# An antibody Fv against a Calx-beta domain

A methionine sits in a loop of this target, offering a flexible, oily side chain among mostly polar neighbours. The target is a Calx-beta domain-containing protein from Thiolapillus sp., and the sequence may be just one domain of it.

Target sequence: MPLAQANYDVDETAGSVSVTVNRSSSSAGQVSVGYATVDNTAMSGSDYVSSSGTLTLQNGETSKSLNISIDDDAKAEGGEYFTLVLSNPVGVALGSPSQAQITIIDDESCPPGTTDLEVKGPDSYVTRV

Starting antibody Fv: VH: EVQLVESGGGLVQPGGSLRLSCAASEITFSKYLLRWVRQAPGKGLEWVSDINHKGATKYADSVKGRFSISRDNSKNTMYLQMSDLRAEDTAVYYCARANPDYHWAADVWGQGTTVTVSS VL: DIQMTQSPASLSASVGDRVTISCQASQDTFGLLNWYQHKPGRAPKLLIFDATHLETGVPSRFSGSGSGTHFTLTISSLQPEDIATYYCLQGLGYPYTFGGGTKVEIK

Structure prediction before any mutation:
């Protein structure tokens, strides 16, 4: 997983972070992907609320977002992170990145994440040479 | 070379108390999650307790309310205070360091200390 | 809680044999599956983390594969020093749960 990873920063007081999953190539048909948060230096129950489930994109949907709650009572030293992982795609393949590092910071000027997560449908633009 | 050394095991009567220690010889504990895992005679490995770098704790259901994990980063030492000990707590107790780069997989382990609960 | 089922419980193989050990999880572990080697009287040793990643210093004859709920540890050419019990561990969340172990012996 170290080769391709989306990175998100969220202020410890923001309450939540929104992570976007994009559907590239084709938006035809209903597709789904499993997701789960994974503890790292940030821990669920103290720094954020763990989250898992299935994200479903309907026919014609090109993206969908997940909100992950950040604990308001965290005593973060800043720079602690956890990971959101995609798995078990149905009707699509995992794209790149399929994993996001979410870093909890104490700087109110934090930018949004620079790269969305991706699932990859049948690619109508791939050369079939 | 990183080494973890457990101590404080011994023979104790049911209902008794014991404190285990885990000391690191060559590392700083401050960024690591620390873990106790035990193995009862003839059984497999069982997770017991974690303490993260901020002091937040987690316990297996079988030990909740009886065991208390703590850490002293200034001494590179972790502790397991065991109370109300029972025969099923008889085991070899291993301490471990969990690596944040490995999604908290335990990458360094001690040799274990034996706790025997017998009347 | 995620239940981990290992098979076989024990096996005997000859030096040089390919050995495969299976681990089944009751729920998707999202690739967070670790393998440990444990010899009696010694510290457990991490072999594989995140299902497929070989820990530093572990011989290349060890490999891990699998995803979702089914994982395998393979020893491509069994050596005498590989006599041990092997455990899988799901690393997704609390409570952390080990498989029951697989005892590997040389016949």
């Amino acid at each position: 997983m170290p080769l391709a990873q989306a990175n998100y920063d969220v202020d410890e007081t923001a309450g939540s972070v929104s992570v976007t999953v994009n559907r590239s190539s084709s938006s035809a048909g209903q597709v789904s992907v499993g997701y789960a948060t994974v503890d790292n230096t940030a821990m669920s129950g103290s720094d954020y609320v763990s989250s898992s489930g299935t994200l479903t994109l309907q026919n014609g949907e090109t993206s969908k977002s997940l909100n992950i709650s950040i604990d308001d009572d965290a005593k973060a030293e800043g720079g602690e992170y956890f990971t959101l992982v995609l798995s078990n795609p149905v009707g699509v393949a995992l794209g790149s990145p399929s994993q996001a590092q979410i870093t909890i910071i104490d700087d109110e000027s934090c930018p949004p994440g620079t790269t969305d997560l991706e699932v990859k449908g049948p690619d109508s633009y791939v050369t079939r040479v | 070379e990183v080494q973890l050394v457990e101590s404080g095991g011994g023979l104790v009567q049911p209902g008794g108390s014991l404190r285990l220690s885990c000391a690191a010889s060559e590392i700083t504990f401050s960024k690591y999650l620390l873990r106790w895992v035990r193995q009862a005679p003839g059984k497999g490995l069982e997770w017991v307790s974690d303490i993260n770098h901020k002091g937040a704790t987690k316990y297996a259901d079988s030990v909740k309310g009886r065991f208390s994990i703590s850490r002293d980063n200034s001494k590179n030492t972790m502790y397991l205070q065991m109370s109300d000990l029972r025969a099923e707590d008889t085991a070899v107790y291993y301490c471990a360091r969990a690596n944040p780069d490995y999604h908290w997989a335990a990458d360094v382990w001690g040799q274990g200390t034996t706790v025997t609960v017998s009347s | 809680d995620i239940q981990m089922t290992q098979s076989p419980a024990s096996l005997s193989a000859s030096v040089g044999d390919r050995v495969t050990i299976s681990c089944q999880a009751s729920q998707d572990t999202f690739g967070l599956l670790n393998w440990y080697q444990h010899k009696p009287g010694r510290a457990p040793k991490l072999l594989i983390f995140d299902a497929t990643h070989l820990e530093t210093g572990v011989p290349s004859r060890f490999s891990g594969s699998g995803s979702g709920t089914h994982f395998t540890l393979t020893i491509s050419s069994l050596q005498p020093e590989d006599i041990a019990t092997y455990y899988c561990l799901q690393g997704l969340g609390y409570p952390y749960t080990f498989g029951g172990g697989t005892k590997v012996e040389i016949k």

All structures and binding changes described here were predicted by computation, and none was observed in an experiment. Numbering runs sequentially along each chain, and binder residues are marked heavy or light.

At the start, the target's Met43 lay against heavy Leu33, heavy Asn52 and light Tyr94. Heavy Trp104 covered target Asp39, Asn40 and Thr41, while heavy Lys54 formed salt bridges with target Asp47, Glu77 and Glu80. Light Phe30 rested on the target's strands, across Gly34, Tyr35, Ala36, Val85 and Ser87. Each mutant was made from the best design so far and compared with it.

## Heavy lysine 54 to arginine, heavy aspartate 101 to isoleucine, light tyrosine 94 to phenylalanine

The mutant with these changes was predicted to bind comparably to the starting design, which was retained. In CDR-H2, heavy Arg54 kept a salt bridge only with target Glu80 and hydrogen-bonded to the backbone of target Lys75. Heavy position 101 still had no steady partner. The pose shifted and several contacts with target Met43 disappeared, including that of light position 94, with little net effect.

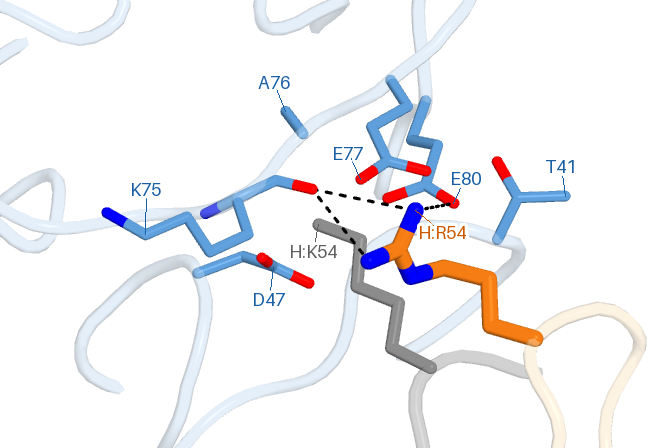
Heavy lysine 54 to arginine near target Asp47, Lys75, Glu77 and Glu80, with the old side chain gray, the new one orange and target residues blue. The close-ups each come from a single predicted structure, whose polar contacts are dashed; the text follows the consensus of the predictions, so the two can differ.

## Heavy asparagine 52 to tyrosine, light aspartate 28 to glycine, light leucine 92 to asparagine

Following these changes, the binder was expected to bind more weakly, and it could not be placed reliably on the target. Both light residues had only grazed the strands. Heavy Asn52 had lain against target Met43, where a tyrosine ring may have been too bulky.

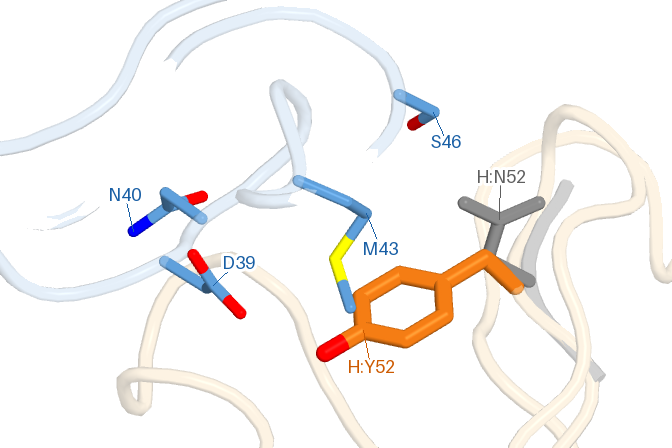
Heavy asparagine 52 to tyrosine, laid onto the earlier pose near target Asp39, Asn40, Met43 and Ser46.

## Heavy proline 100 to serine, heavy aspartate 101 to glycine, light phenylalanine 30 to glycine

After these changes, the model showed a loss in affinity and no dependable binding position. Glycine removed the CDR-L1 ring that had covered the target's strands. The heavy changes may also have loosened CDR-H3, where the backbone of heavy Pro100 had hydrogen-bonded to target Asn40.

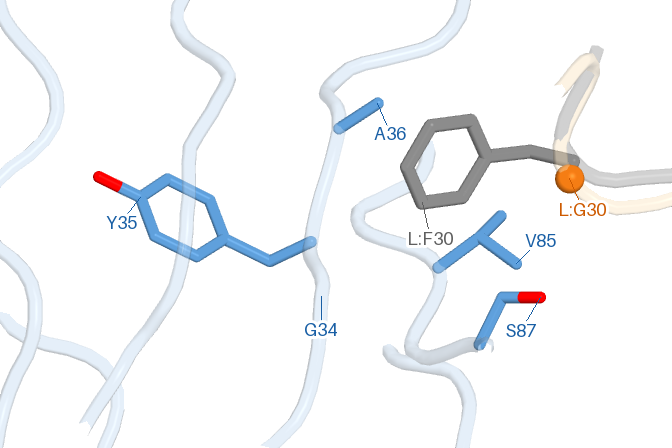
Light phenylalanine 30 to glycine, laid onto the earlier pose near target Gly34, Tyr35, Ala36, Val85 and Ser87.

## Heavy asparagine 52 to aspartate, light aspartate 28 to asparagine, light phenylalanine 30 to threonine

The prediction for this mutant was that binding went down, with its placement again uncertain. Heavy Asp52 brought a charge to a position that had touched target Met43, and light Thr30 offered far less nonpolar surface than phenylalanine. Either could have contributed.

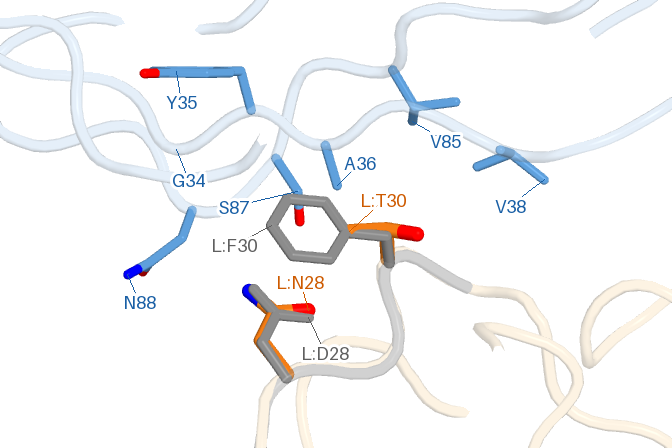
Light phenylalanine 30 to threonine and aspartate 28 to asparagine, laid onto the earlier pose near target Ala36, Val85, Ser87 and Asn88.

## Light leucine 32 to valine, light tyrosine 94 to arginine

The mutant with this pair was a stronger predicted binder and became the best design so far. In CDR-L3, light Arg94 formed a salt bridge with target Asp39, whereas the tyrosine had leaned on target Met43. Light Val32 kept leucine's contact with target Val38. Nearby, light Asp28 gained a hydrogen bond to target Ser87 and light Phe30 reached target Leu86, so a closer fit of CDR-L1 may have mattered alongside the charge pair.

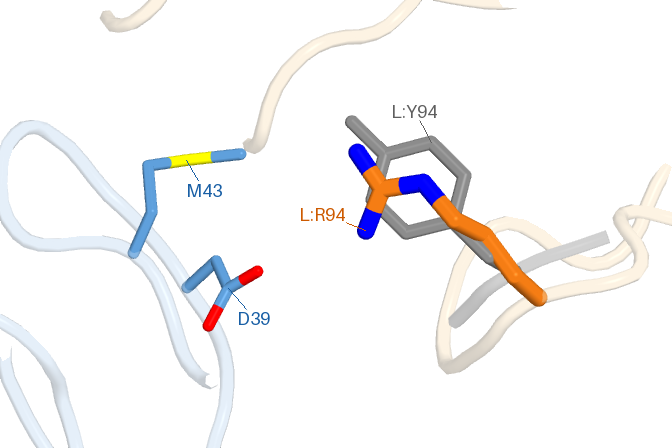
Light tyrosine 94 to arginine beside target Asp39 and Met43.

## Heavy asparagine 52 to leucine, light phenylalanine 30 to leucine, light leucine 92 to serine

Following these changes, the binder was predicted to bind far more weakly, and no trustworthy arrangement emerged. Heavy Asn52 had touched target Met43, light Phe30 the strands, and light Leu92 target Ala36. With all of these disturbed, no single cause could be identified.

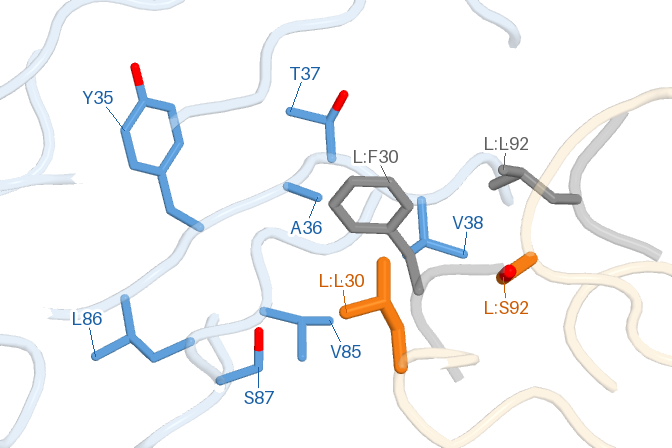
Light phenylalanine 30 to leucine and leucine 92 to serine near target Ala36, Val38, Val85 and Ser87.

## Heavy histidine 103 to arginine, light phenylalanine 30 to valine, light arginine 94 to glycine

After these changes, computed affinity stayed about level, and the best design so far stood. Light Val30 covered less of the strands, and light Gly94 gave up the salt bridge with target Asp39. Heavy position 103 exchanged its contact with target Val38 for a hydrogen bond to target Gln99. The pose shifted, and heavy Lys58 paired with target Asp39 and hydrogen-bonded to target Ser44, perhaps offsetting the losses.

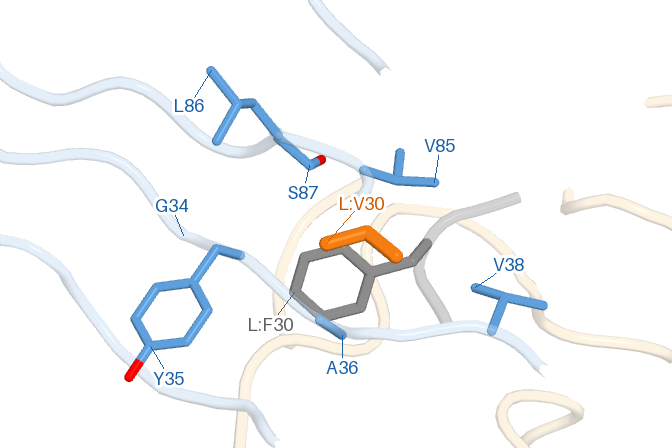
Light phenylalanine 30 to valine near target Tyr35, Ala36, Val85 and Ser87.

## Heavy alanine 98 to glycine, heavy tryptophan 104 to asparagine, light glycine 91 to alanine

Here predicted binding went sharply up, and this mutant became the best design so far. Heavy Asn104 kept tryptophan's hydrogen bond to the backbone of target Asn40 but shed its broad packing over the loop. Heavy Gly98 made no steady contact, and light Ala91 only brushed target Val38.

The main gains were at neighbouring positions. Heavy Asp101 hydrogen-bonded to target Tyr81, heavy His103 to the backbone of target Asp39, and heavy Lys58 met target Met43, although heavy Lys54 lost its bridge to target Glu80. Smaller side chains may have let CDR-H3 settle against this polar loop, but no change was tested alone.

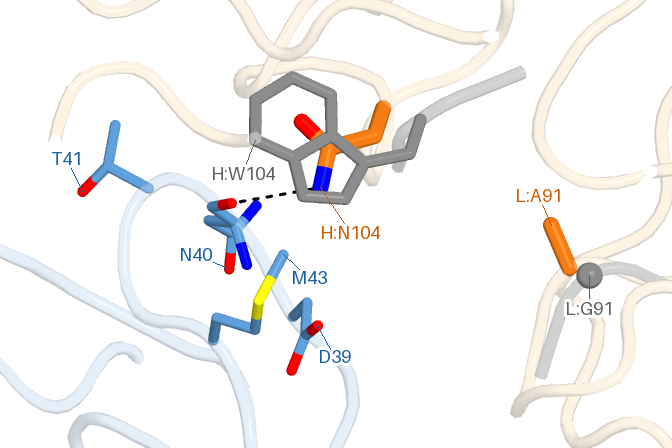
Heavy tryptophan 104 to asparagine and light glycine 91 to alanine near target Asp39, Asn40, Thr41 and Met43.

## Light phenylalanine 30 to leucine, light tyrosine 96 to serine

The mutant with these changes was a much weaker predicted binder. Light Leu30 reached only target Ala36 and Ser87, and light Ser96 lost tyrosine's faint contact with target Asp39. Heavy His103 also lost its hydrogen bonds to the loop. Leucine probably covered the strands less well than a flat ring, though the second change may have shared the cost.

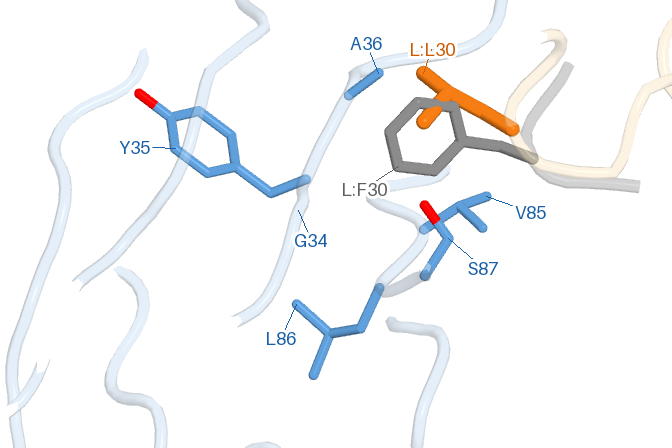
Light phenylalanine 30 to leucine near target Gly34, Tyr35, Ala36, Val85, Leu86 and Ser87.

## Heavy asparagine 52 to glycine, light arginine 94 to tyrosine

Following these changes, the binder was expected to bind about as strongly as before, and they were not kept. Heavy Gly52 scarcely reached target Met43, but heavy Leu33 and Ala56 closed against it. Light Tyr94 still touched the methionine while forfeiting the salt bridge to target Asp39, so that bridge appeared dispensable here.

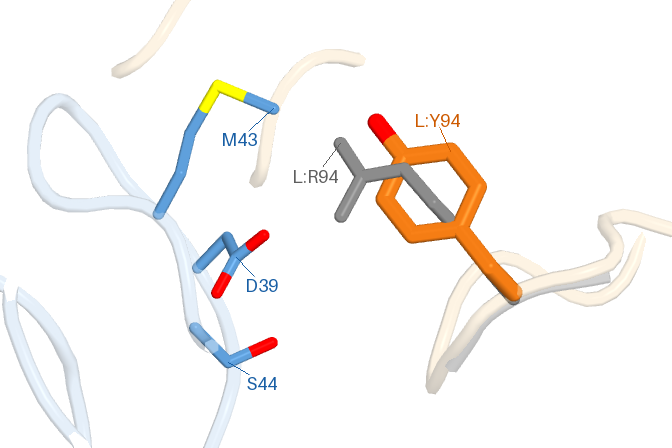
Light arginine 94 to tyrosine near target Asp39, Met43 and Ser44.

## Heavy lysine 31 to tyrosine, heavy asparagine 104 to histidine, light phenylalanine 30 to isoleucine

After these changes, the model showed a large loss in affinity. Heavy Tyr31, in CDR-H1, gained contact with target Thr41. Heavy His104 kept the backbone hydrogen bond and added packing against target Asp39 and Met43. Light Ile30, however, no longer reached target Gly34, Tyr35 or Leu86. Thinner coverage of the strands or extra bulk at the loop could have been responsible.

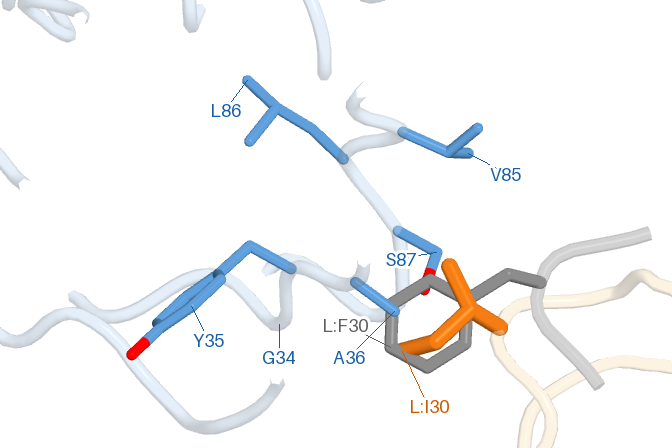
Light phenylalanine 30 to isoleucine near target Gly34, Tyr35, Ala36, Val85, Leu86 and Ser87.

## Heavy leucine 33 to asparagine, light aspartate 28 to glycine, light phenylalanine 30 to tryptophan

The prediction for this mutant was that binding went steeply down. Light Trp30, although larger, missed target Val85 and Leu86, and light Gly28 lost the hydrogen bond to target Ser87. Heavy position 33 remained marginal to target Met43, while heavy His53, Asp101 and His103 each lost a hydrogen bond. An aromatic ring was evidently no guarantee of a good fit.

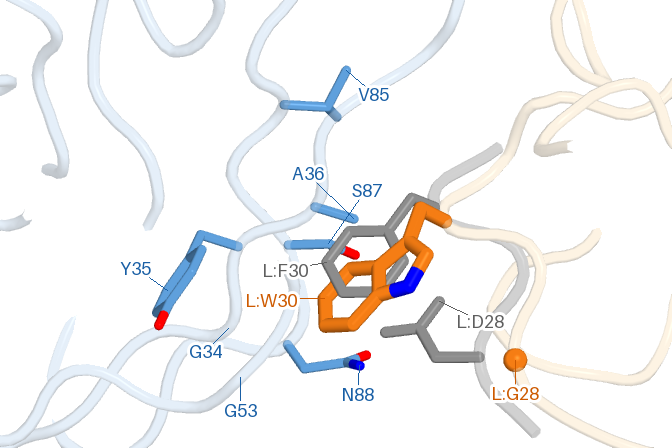
Light phenylalanine 30 to tryptophan and aspartate 28 to glycine near target Tyr35, Ala36, Val85 and Ser87.

## Heavy alanine 56 to tyrosine, heavy histidine 103 to threonine

The mutant with this pair was predicted to be a far weaker binder. Heavy His103 had lain against target Val38 and Thr83 and hydrogen-bonded to target Asp39 and Asn40. Threonine, probably too short, only skimmed the surface. Heavy Tyr56 gained contact with target Ser46, but its own effect could not be separated.

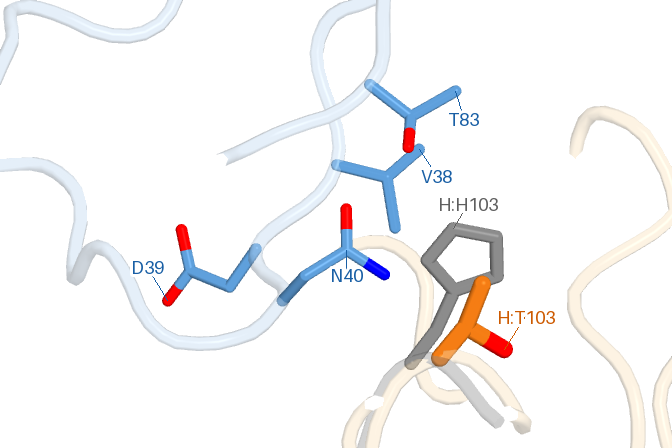
Heavy histidine 103 to threonine near target Val38, Asp39, Asn40 and Thr83.

## Heavy aspartate 101 to serine, heavy asparagine 104 to arginine

Following these changes, the binder was expected to bind much more weakly. Heavy Arg104 kept the backbone hydrogen bond to target Asn40 and added a salt bridge with target Asp39. Yet heavy Ser101 lost the hydrogen bond to target Tyr81, and heavy His103 lost its bonds to the loop. The long arginine may have crowded CDR-H3 despite its complementary charge.

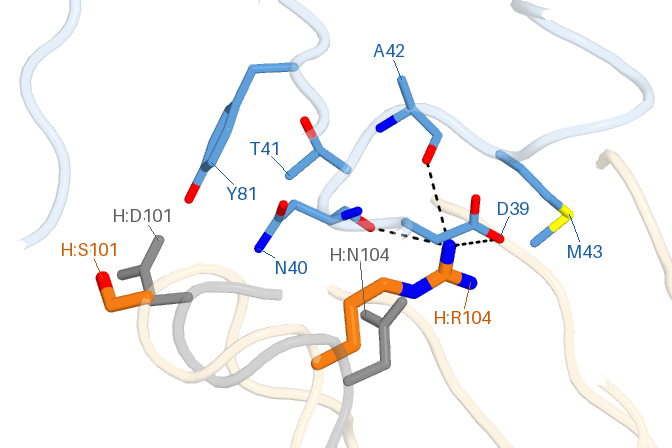
Heavy asparagine 104 to arginine and aspartate 101 to serine near target Asp39, Asn40 and Tyr81.

## Heavy alanine 56 to aspartate, heavy proline 100 to tyrosine

After these changes, computed affinity was roughly unchanged, and neither was carried forward. Heavy Tyr100 kept the backbone hydrogen bond to target Asn40 and added packing against it, while heavy Asn104 lost its hydrogen bond. Heavy Asp56 touched target Ser46 but sat near the like charge of target Asp47. Gains and costs may have cancelled.

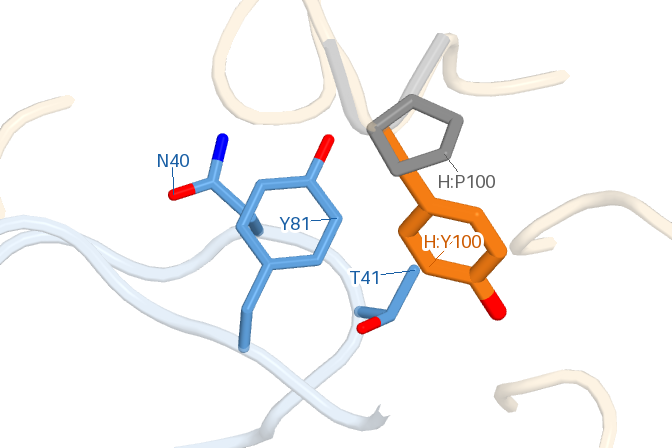
Heavy proline 100 to tyrosine near target Asn40, Thr41 and Tyr81.

## Heavy aspartate 101 to serine, light alanine 91 to serine

Here predicted binding was flat, and the best design so far stood. Light Ser91 grazed target Val38 as alanine had. Heavy Ser101 again lost the bond to target Tyr81, and heavy His103 again lost its bonds to the loop. Since those losses were tolerated, heavy Arg104 became the likelier cause of the earlier drop.

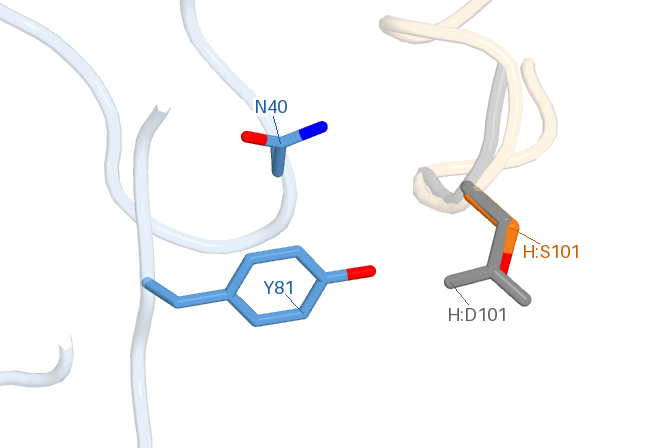
Heavy aspartate 101 to serine near target Asn40 and Tyr81.

## Light aspartate 28 to alanine, light phenylalanine 30 to methionine

The mutant with these changes was a weaker predicted binder. Light Met30 reached the same strand residues as phenylalanine, but light Ala28 could not hydrogen-bond to target Ser87. That missing bond, or the cost of ordering a flexible methionine, may explain the decline.

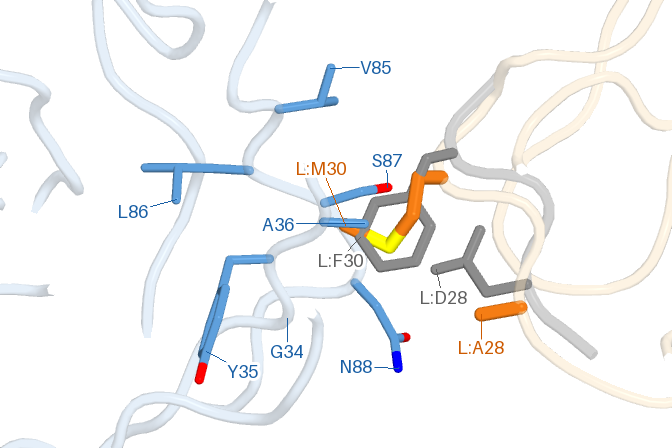
Light phenylalanine 30 to methionine and aspartate 28 to alanine near target Ala36, Val85, Ser87 and Asn88.

## The final design and the target's preferences

The best design overall carried light leucine 32 to valine, tyrosine 94 to arginine and glycine 91 to alanine, with heavy alanine 98 to glycine and tryptophan 104 to asparagine. It was predicted to bind far better than the start, through a confidently modelled interface.

Final sequence: VH: EVQLVESGGGLVQPGGSLRLSCAASEITFSKYLLRWVRQAPGKGLEWVSDINHKGATKYADSVKGRFSISRDNSKNTMYLQMSDLRAEDTAVYYCARGNPDYHNAADVWGQGTTVTVSS VL: DIQMTQSPASLSASVGDRVTISCQASQDTFGVLNWYQHKPGRAPKLLIFDATHLETGVPSRFSGSGSGTHFTLTISSLQPEDIATYYCLQALGRPYTFGGGTKVEIK

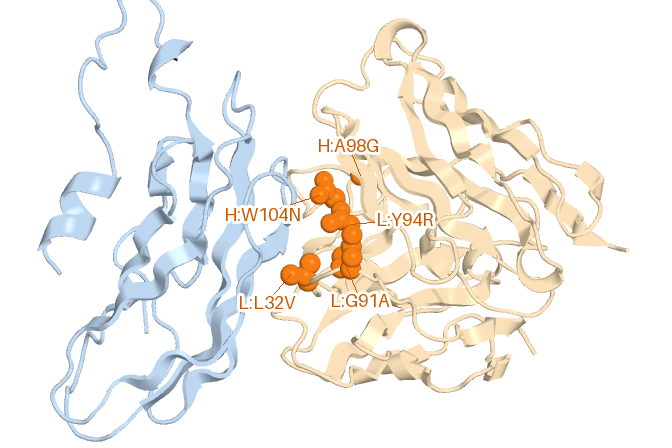
The whole final complex, with the target pale blue, the binder pale orange and side chains that differ from the start as orange spheres.

Because changes always came in groups, these preferences are inferences. On the target's strands, the predictions favored a flat phenylalanine at light 30, a hydrogen-bonding aspartate at light 28 for target Ser87, and a modest nonpolar residue at light 32 for target Val38. Every mutant replacing light Phe30 fared worse, except the valine mutant with its shifted pose.

At target Asp39 and Asn40, the predictions favored a compact, polar asparagine at heavy 104 beside histidine at heavy 103. Light Arg94 suited target Asp39 and heavy Lys54 suited target Asp47, though neither salt bridge appeared essential. Around target Met43, heavy 52 did best as asparagine or glycine.

The predictions argued against bulk at heavy 104, threonine at heavy 103, and large or acidic side chains at heavy 52, and they did not reward added contacts as such.